# A helical minibinder against a MarR-family regulator

The surface that this binder covered was a largely nonpolar patch of prolines, leucines and alanines, spread across helices and a neighboring loop, with a few polar residues at its rim. It belonged to a MarR-family DNA-binding transcriptional regulator from Caenispirillum bisanense.

Target sequence: MSLFRPDASIGFLTTDVSRLIRRAFERELAASDLPLTVGQARTLAYVVAHAGRRQSALAERMGIEPMTLVNFLDQLEQLGLVERRPHPSDRRAKTVHTTPAAEPLLAALDAIAGRVRARVVAGLTPRRVDALIDTLEHIRDGLTGGEDAS

Starting binder, 88 residues: SGLSDEELAKKLRELFYEFFKEQLGEKIAENYAKKFTVEQIGTLFVAWYAVKKEKGVKFSEKSERIFKIALALYLEYLKRKKEKEKKQ

The two are predicted to dock like this:
């Protein structure tokens, strides 16, 4: 019995794995006493990964509505964790940056992420993990046309 | 022994404030004290210290002393909090 070709299951597996990893992170964050909601934590992680990028580009990468991102950034700014600066070449645009006050929080989030990663790669050799990462990067690059427009 | 739950929490907030003032400056320490609960600051405190130590960062003797005292009191605070939650 084979309802799907092996290559057809890639879509289902990547969707399921992504959801399960996010759920594991959410449970770890909820069990912690960190002063962030899941949305705030996810937003902060994207700001770190894409420091100095346009606010609109962040919303697009996160797959959320621009106003949803604005709300998270307002909350993070009120906590002193991010700041927005005028874009150097477009006065109507803003770039987003973390502040030094975010450092202890990022350390705590990194510890949570590390525990989740350990579960994800449990039973895999470093070589298999590296091969998995290489494969996923190849697929992403092919789907974006081989050049990163972002 | 001797410290009420409220006195313990107050002492912890003072030690966490002094630690983060030493590490990140007064403005950040004040912001943490104003915006966060003692549990939230304690979580940041433990995680940040652990990561910095693992990366080989050396702390001053004063910061190390503050950390040791604060950690001991924080563990007692967490123990009391868990005991109170069980009785609820």
């Amino acid at each position: 019995m084979s309802l799907f070709r092996p290559d057809a299951s890639i879509g289902f597996l990547t969707t399921d794995v992504s959801r399960l990893i996010r759920r594991a992170f959410e449970r770890e964050l909820a069990a912690s006493d960190l002063p962030l909601t899941v949305g705030q934590a996810r937003t902060l992680a994207y700001v770190v990964a894409h420091a100095g990028r346009r606010q609109s580009a962040l919303a697009e990468r996160m797959g959320i509505e621009p106003m949803t991102l604005v709300n998270f950034l307002d909350q993070l700014e009120q906590l002193g964790l991010v700041e927005r600066r005028p874009h150097p070449s477009d006065r109507r645009a803003k770039t987003v940056h973390t502040t030094p006050a975010a450092e202890p929080l990022l350390a705590a989030l990194d510890a949570i992420a590390g525990r989740v990663r350990a579960r994800v790669v449990a039973g895999l050799t470093p070589r298999r993990v590296d091969a998995l990462i290489d494969t996923l990067e190849h697929i992403r690059d092919g789907l974006t046309g081989g050049e990163d427009a972002s | 022994s001797g410290l009420s739950d409220e006195e313990l929490a107050k002492k912890l907030r003072e030690l966490f404030y002094e630690f983060f003032k030493e590490q990140l400056g007064e403005k950040i320490a004040e912001n943490y004290a104003k915006k966060f609960t003692v549990e939230q600051i304690g979580t940041l405190f433990v995680a940040w210290y652990a990561v910095k130590k693992e990366k080989g960062v050396k702390f001053s003797e004063k910061s190390e002393r503050i950390f040791k005292i604060a950690l001991a009191l924080y563990l007692e605070y967490l123990k009391r909090k868990k005991e109170k939650e069980k009785k609820q």

Every structure and every effect on binding described here came from computation, and none was measured. Each candidate was built on the best design so far, the baseline, and compared with it. All changes were in the binder.

## Helix 2 and the edge of the target's loop

The first candidate combined I28W and F36I. The binder's I28, in helix 2, had rested on the target's P100 and A101, while its loop residue F36 lay against the target's P35. The pair was predicted to bind far worse, and no reliable complex emerged. Tryptophan may have been too bulky, or isoleucine a poor substitute for a flat ring.

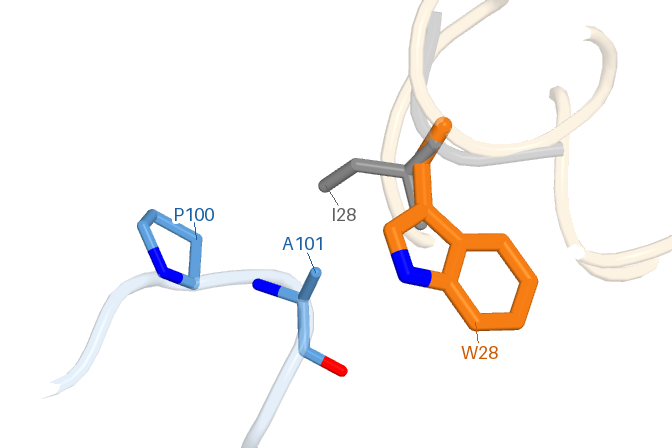
I28W, overlaid on the baseline pose near the target's P100 and A101, with the old side chain gray, the new one orange and target residues blue. Only one of the repeated predictions is pictured each time, with dashes for its possible hydrogen bonds; the text follows the consensus of the predictions, so the two can differ.

Next came Q40D and K81H. The binder's Q40, in helix 3, had touched the target's P35, and K81, in helix 4, had grazed the target's D33. This candidate ranked worse, and its placement was uncertain. Adding one negative charge and largely removing a positive one near an aspartate could both have been unfavorable.

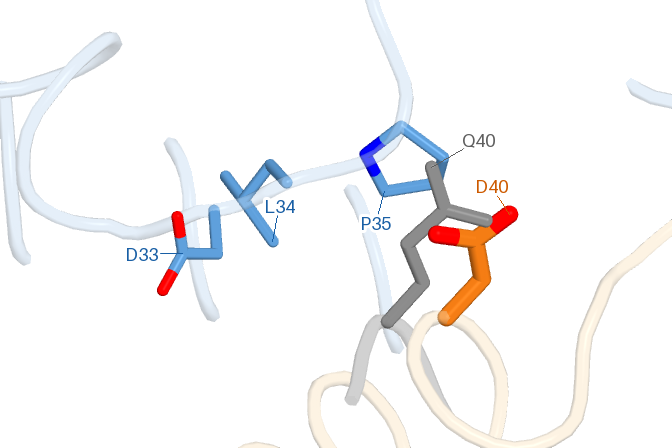
Q40D beside the target's D33, L34 and P35.

K35R altered a helix 2 lysine that only brushed the target's Q78 and L79. It was predicted to be tolerated, ranking about level, and was not kept. Arginine formed a hydrogen bond to the backbone of Q78 and leaned on L79, but these contacts brought no evident gain.

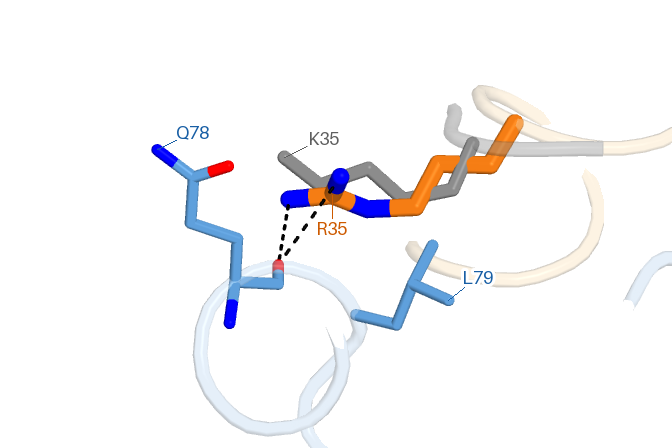
K35R with the target's Q78 and L79.

## Helix 3 and the loop before it

E39Q and L44K both fell in helix 3. The binder's E39 had just reached the target's D33, whereas L44 sat against the target's P104 and L105. Together they were predicted to be severely damaging, leaving no dependable pose. A charge at a nonpolar contact was the likelier culprit, although neither change was tried alone.

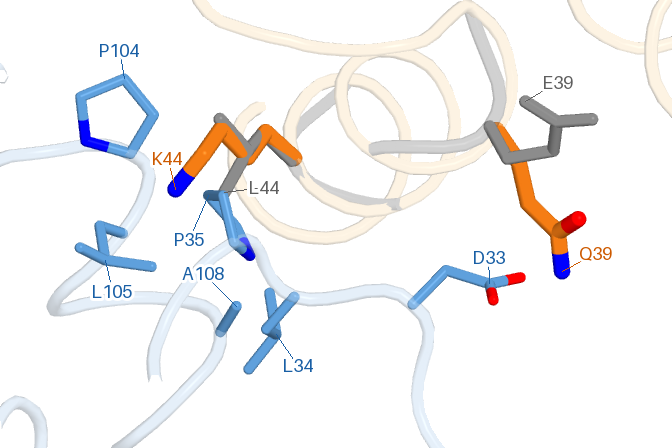
L44K and E39Q, overlaid on the baseline pose, with the target's D33 to P35, P104, L105 and A108.

Another candidate paired F36Y, at the contact with the target's P35, and L44M, at the contact with its P104 and L105. It ranked far worse and could not be positioned with confidence. Both changes were chemically modest, which suggested that at least one site was particular about shape or polarity.

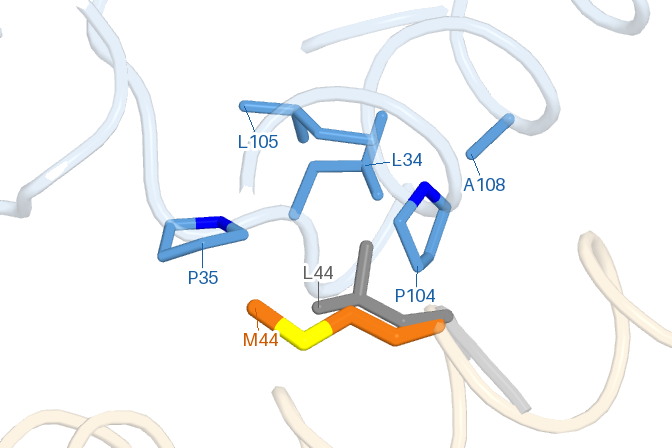
L44M, overlaid on the baseline pose, with the target's L34, P35, P104, L105 and A108.

## Along the target's helices

I28L reshaped the side chain on the target's P100 and A101, while K35E reversed the charge that skimmed its Q78 and L79. Binding was predicted to be worse, and the model settled on no clear arrangement. Glutamate cannot donate a hydrogen bond to a backbone carbonyl, and leucine branches differently from isoleucine, so either might have mattered.

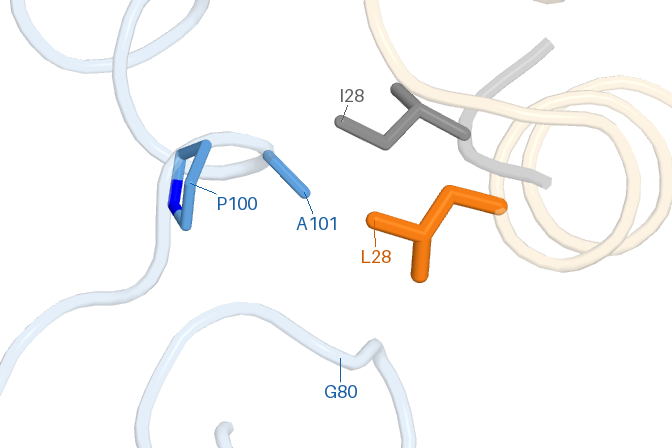
I28L near the target's G80, P100 and A101.

L24F, in helix 1, and W48Y, in helix 3, replaced residues that both pressed on the target's P104. The combination ranked worse, without a trustworthy pose. Enlarging one side chain while shrinking the other may have disturbed the fit around that proline.

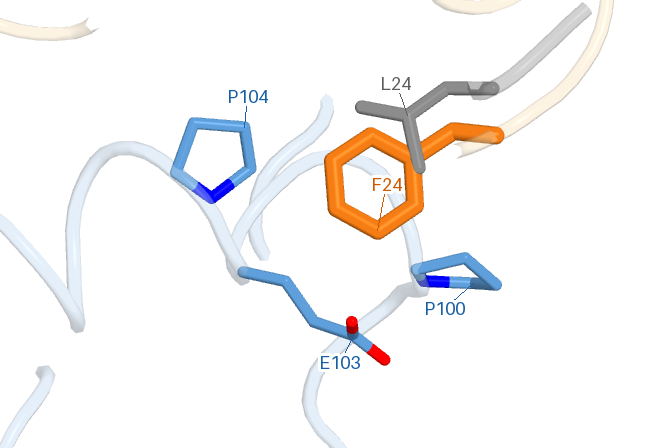
L24F beside the target's P100, E103 and P104.

## Around the target's P35 and P104

F36Y then appeared alone, adding a hydroxyl to the ring that met the target's P35. It was predicted to be damaging, and the complex was again poorly defined. The site may have lacked room or a partner for the hydroxyl. The loss was smaller than with L44M included, implying that methionine had carried its own cost.

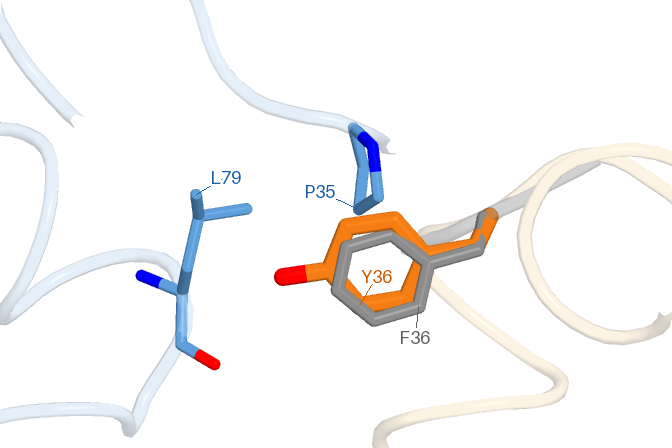
F36Y, overlaid on the baseline pose, with the target's P35 and L79.

E39Y put a ring where the binder had lightly touched the target's D33, and L44G removed the side chain facing its P104 and L105. This candidate was predicted to bind far worse and had no convincing pose. Glycine probably left a hollow and loosened the helix, though tyrosine could have contributed.

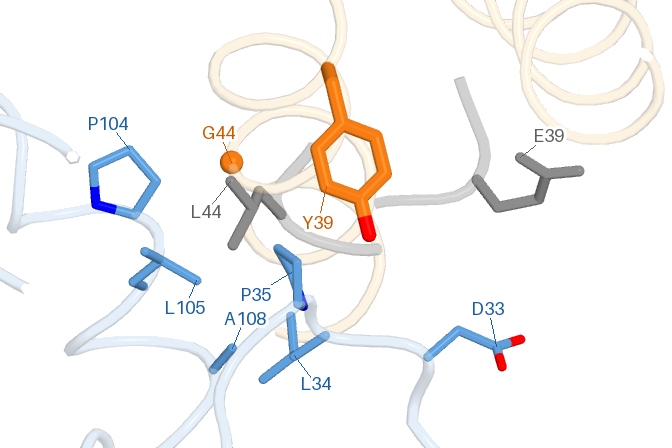
L44G and E39Y with the target's D33 to P35, P104, L105 and A108.

Y32D came with K35M. The binder's Y32, in helix 2, had hydrogen-bonded to the backbone of the target's A101 and covered P104, while K35 had glanced off the target's Q78 and L79. The ranking was much worse, and the binding mode unresolved. Trading a ring for a short, charged group on a nonpolar surface was a plausible cause, but methionine's share was unknown.

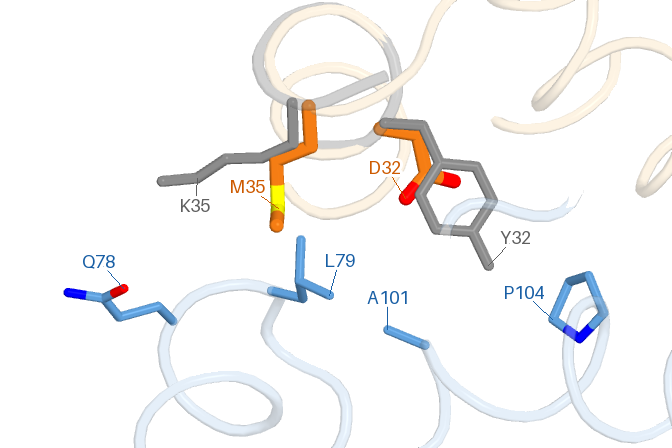
Y32D and K35M, overlaid on the baseline pose, with the target's Q78, L79, A101 and P104.

## The rim of the patch

W48Y returned, now with K81R. The tryptophan had lain on the target's P104, and the lysine had made only slight contact with its D33. This pair was predicted to bind better and became the baseline.

The binder's Y48 touched both E103 and P104 of the target, and R81 formed a salt bridge with D33. Elsewhere, the binder's K52 gained a salt bridge to the target's E103, A47 reached the target's A107, and K35 settled against the target's L79. Better charge pairing at the rim may have explained the gain, but neither change could be credited alone. The result also cast suspicion on L24F in the earlier pairing.

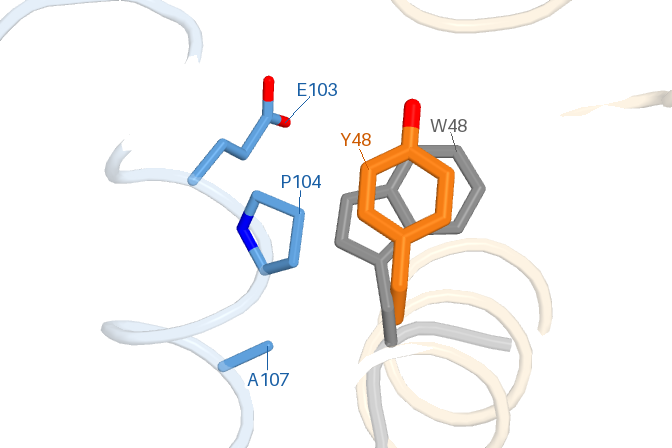
W48Y with the target's E103, P104 and A107.

F36L replaced a ring that now touched both P35 and L79 of the target. It ranked worse. Leucine kept P35 but lost L79, and that target residue also lost its contact with the binder's K35 and its backbone hydrogen bond with the binder's N31. Phenylalanine seemed to offer the right reach without tyrosine's hydroxyl.

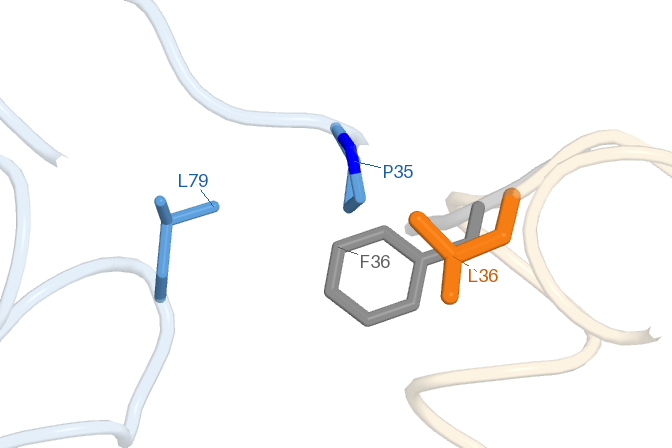
F36L with the target's P35 and L79.

Y32F and K35R followed. The binder's Y32 had supplied the hydrogen bond to the target's A101 and the contact with P104; its K35 by now bonded to the backbone of the target's Q78 and touched L79. The changes were predicted to be advantageous and were carried forward.

F32 gave up the hydrogen bond but lay against A101 and P104. R35 kept the bond to Q78, though not the L79 contact in this model, and the binder's T43 left the target's L34. The contacts did not readily explain the gain. Since K35R had been neutral on the earlier baseline, a purely nonpolar ring may have helped, but Y32F was never isolated.

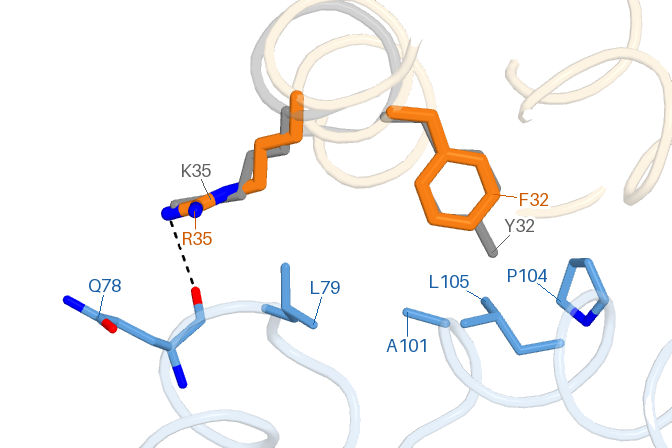
Y32F and K35R with the target's Q78, L79, A101, P104 and L105.

## Helix 3 beside the target's D33

E39K changed a glutamate now resting against the target's D33, and L44F enlarged the leucine on its P104 and L105. The candidate ranked far worse, with no credible pose. Lysine should have suited a neighboring aspartate, so crowding by phenylalanine seemed the likelier explanation.

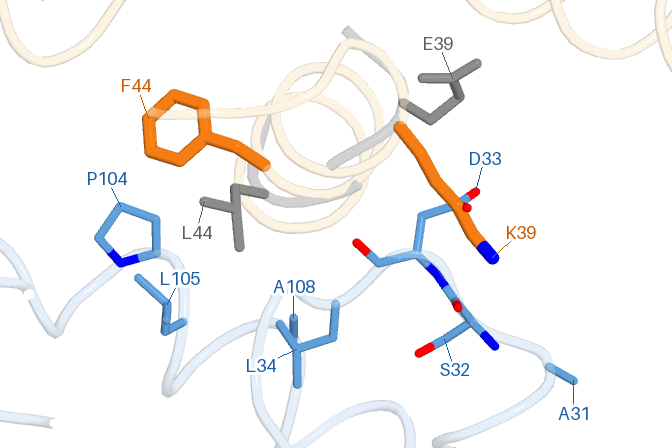
L44F and E39K, overlaid on the baseline pose, with the target's A31 to L34, P104, L105 and A108.

E39A, on its own, shortened that same glutamate beside the target's D33. It was predicted to bind better and joined the baseline. Alanine still touched D33, presumably without the repulsion between acids. The other replacements here had also removed the negative charge, but each came with an L44 change that may have masked any benefit.

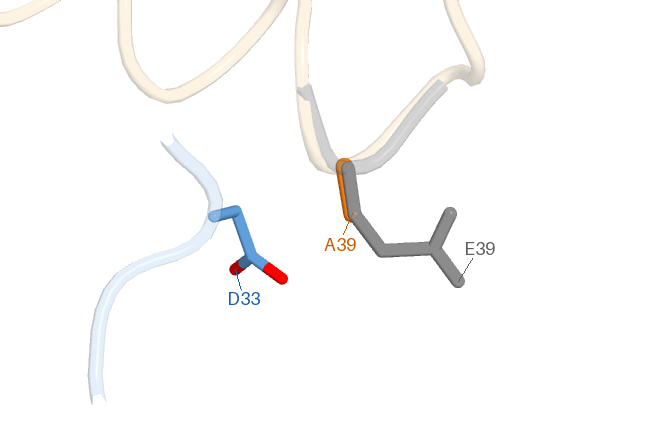
E39A beside the target's D33.

T43I replaced a helix 3 threonine that touched the target's D33. The change was predicted to be highly damaging. Isoleucine contacted both D33 and L34 of the target, while the binder's A39 lost D33. The larger, nonpolar side chain may have crowded the loop or shielded the aspartate from water.

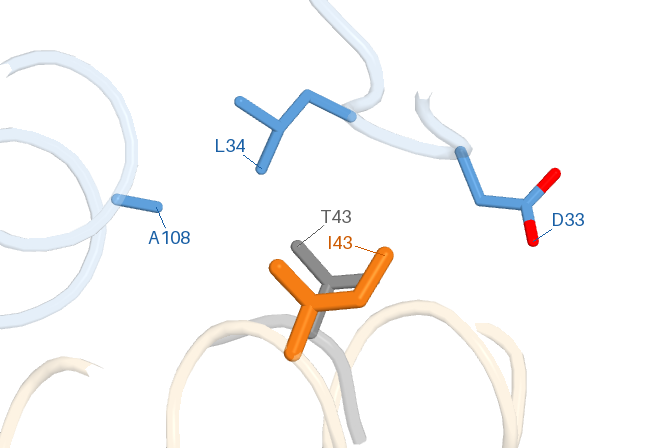
T43I with the target's D33, L34 and A108.

## The whole interface

The best design carried Y32F, K35R, E39A, W48Y and K81R. It ranked far better than the start, and its interface was modelled with confidence.

Final binder: SGLSDEELAKKLRELFYEFFKEQLGEKIAENFAKRFTVAQIGTLFVAYYAVKKEKGVKFSEKSERIFKIALALYLEYLKRRKEKEKKQ

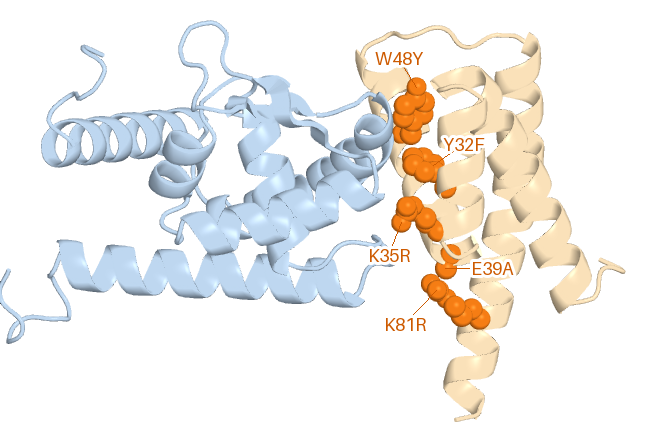
The final complex, with the target pale blue, the binder pale orange and side chains that differ from the start as orange spheres.

The predictions favored a closely fitted nonpolar center. The binder's F20, L24, F32, L44 and Y48 surrounded the target's P104, with I28 on its P100 and A101, and A47 and V51 on its A107. Leucine appeared best at binder position 44, since every candidate replacing it ranked far worse, albeit always with a second change. Position 36 preferred phenylalanine to tyrosine or leucine against the target's P35.

At the rim, the models favored positive partners for the target's acids, R81 for D33 and K52 for E103, along with hydrogen bonds from the binder's N31 and R35 to the backbone of the target's L79 and Q78. Near D33, they preferred a small, neutral alanine at binder position 39 and threonine over isoleucine at 43. They argued against acids near that aspartate, charges in the nonpolar center, and extra bulk where the fit was already close.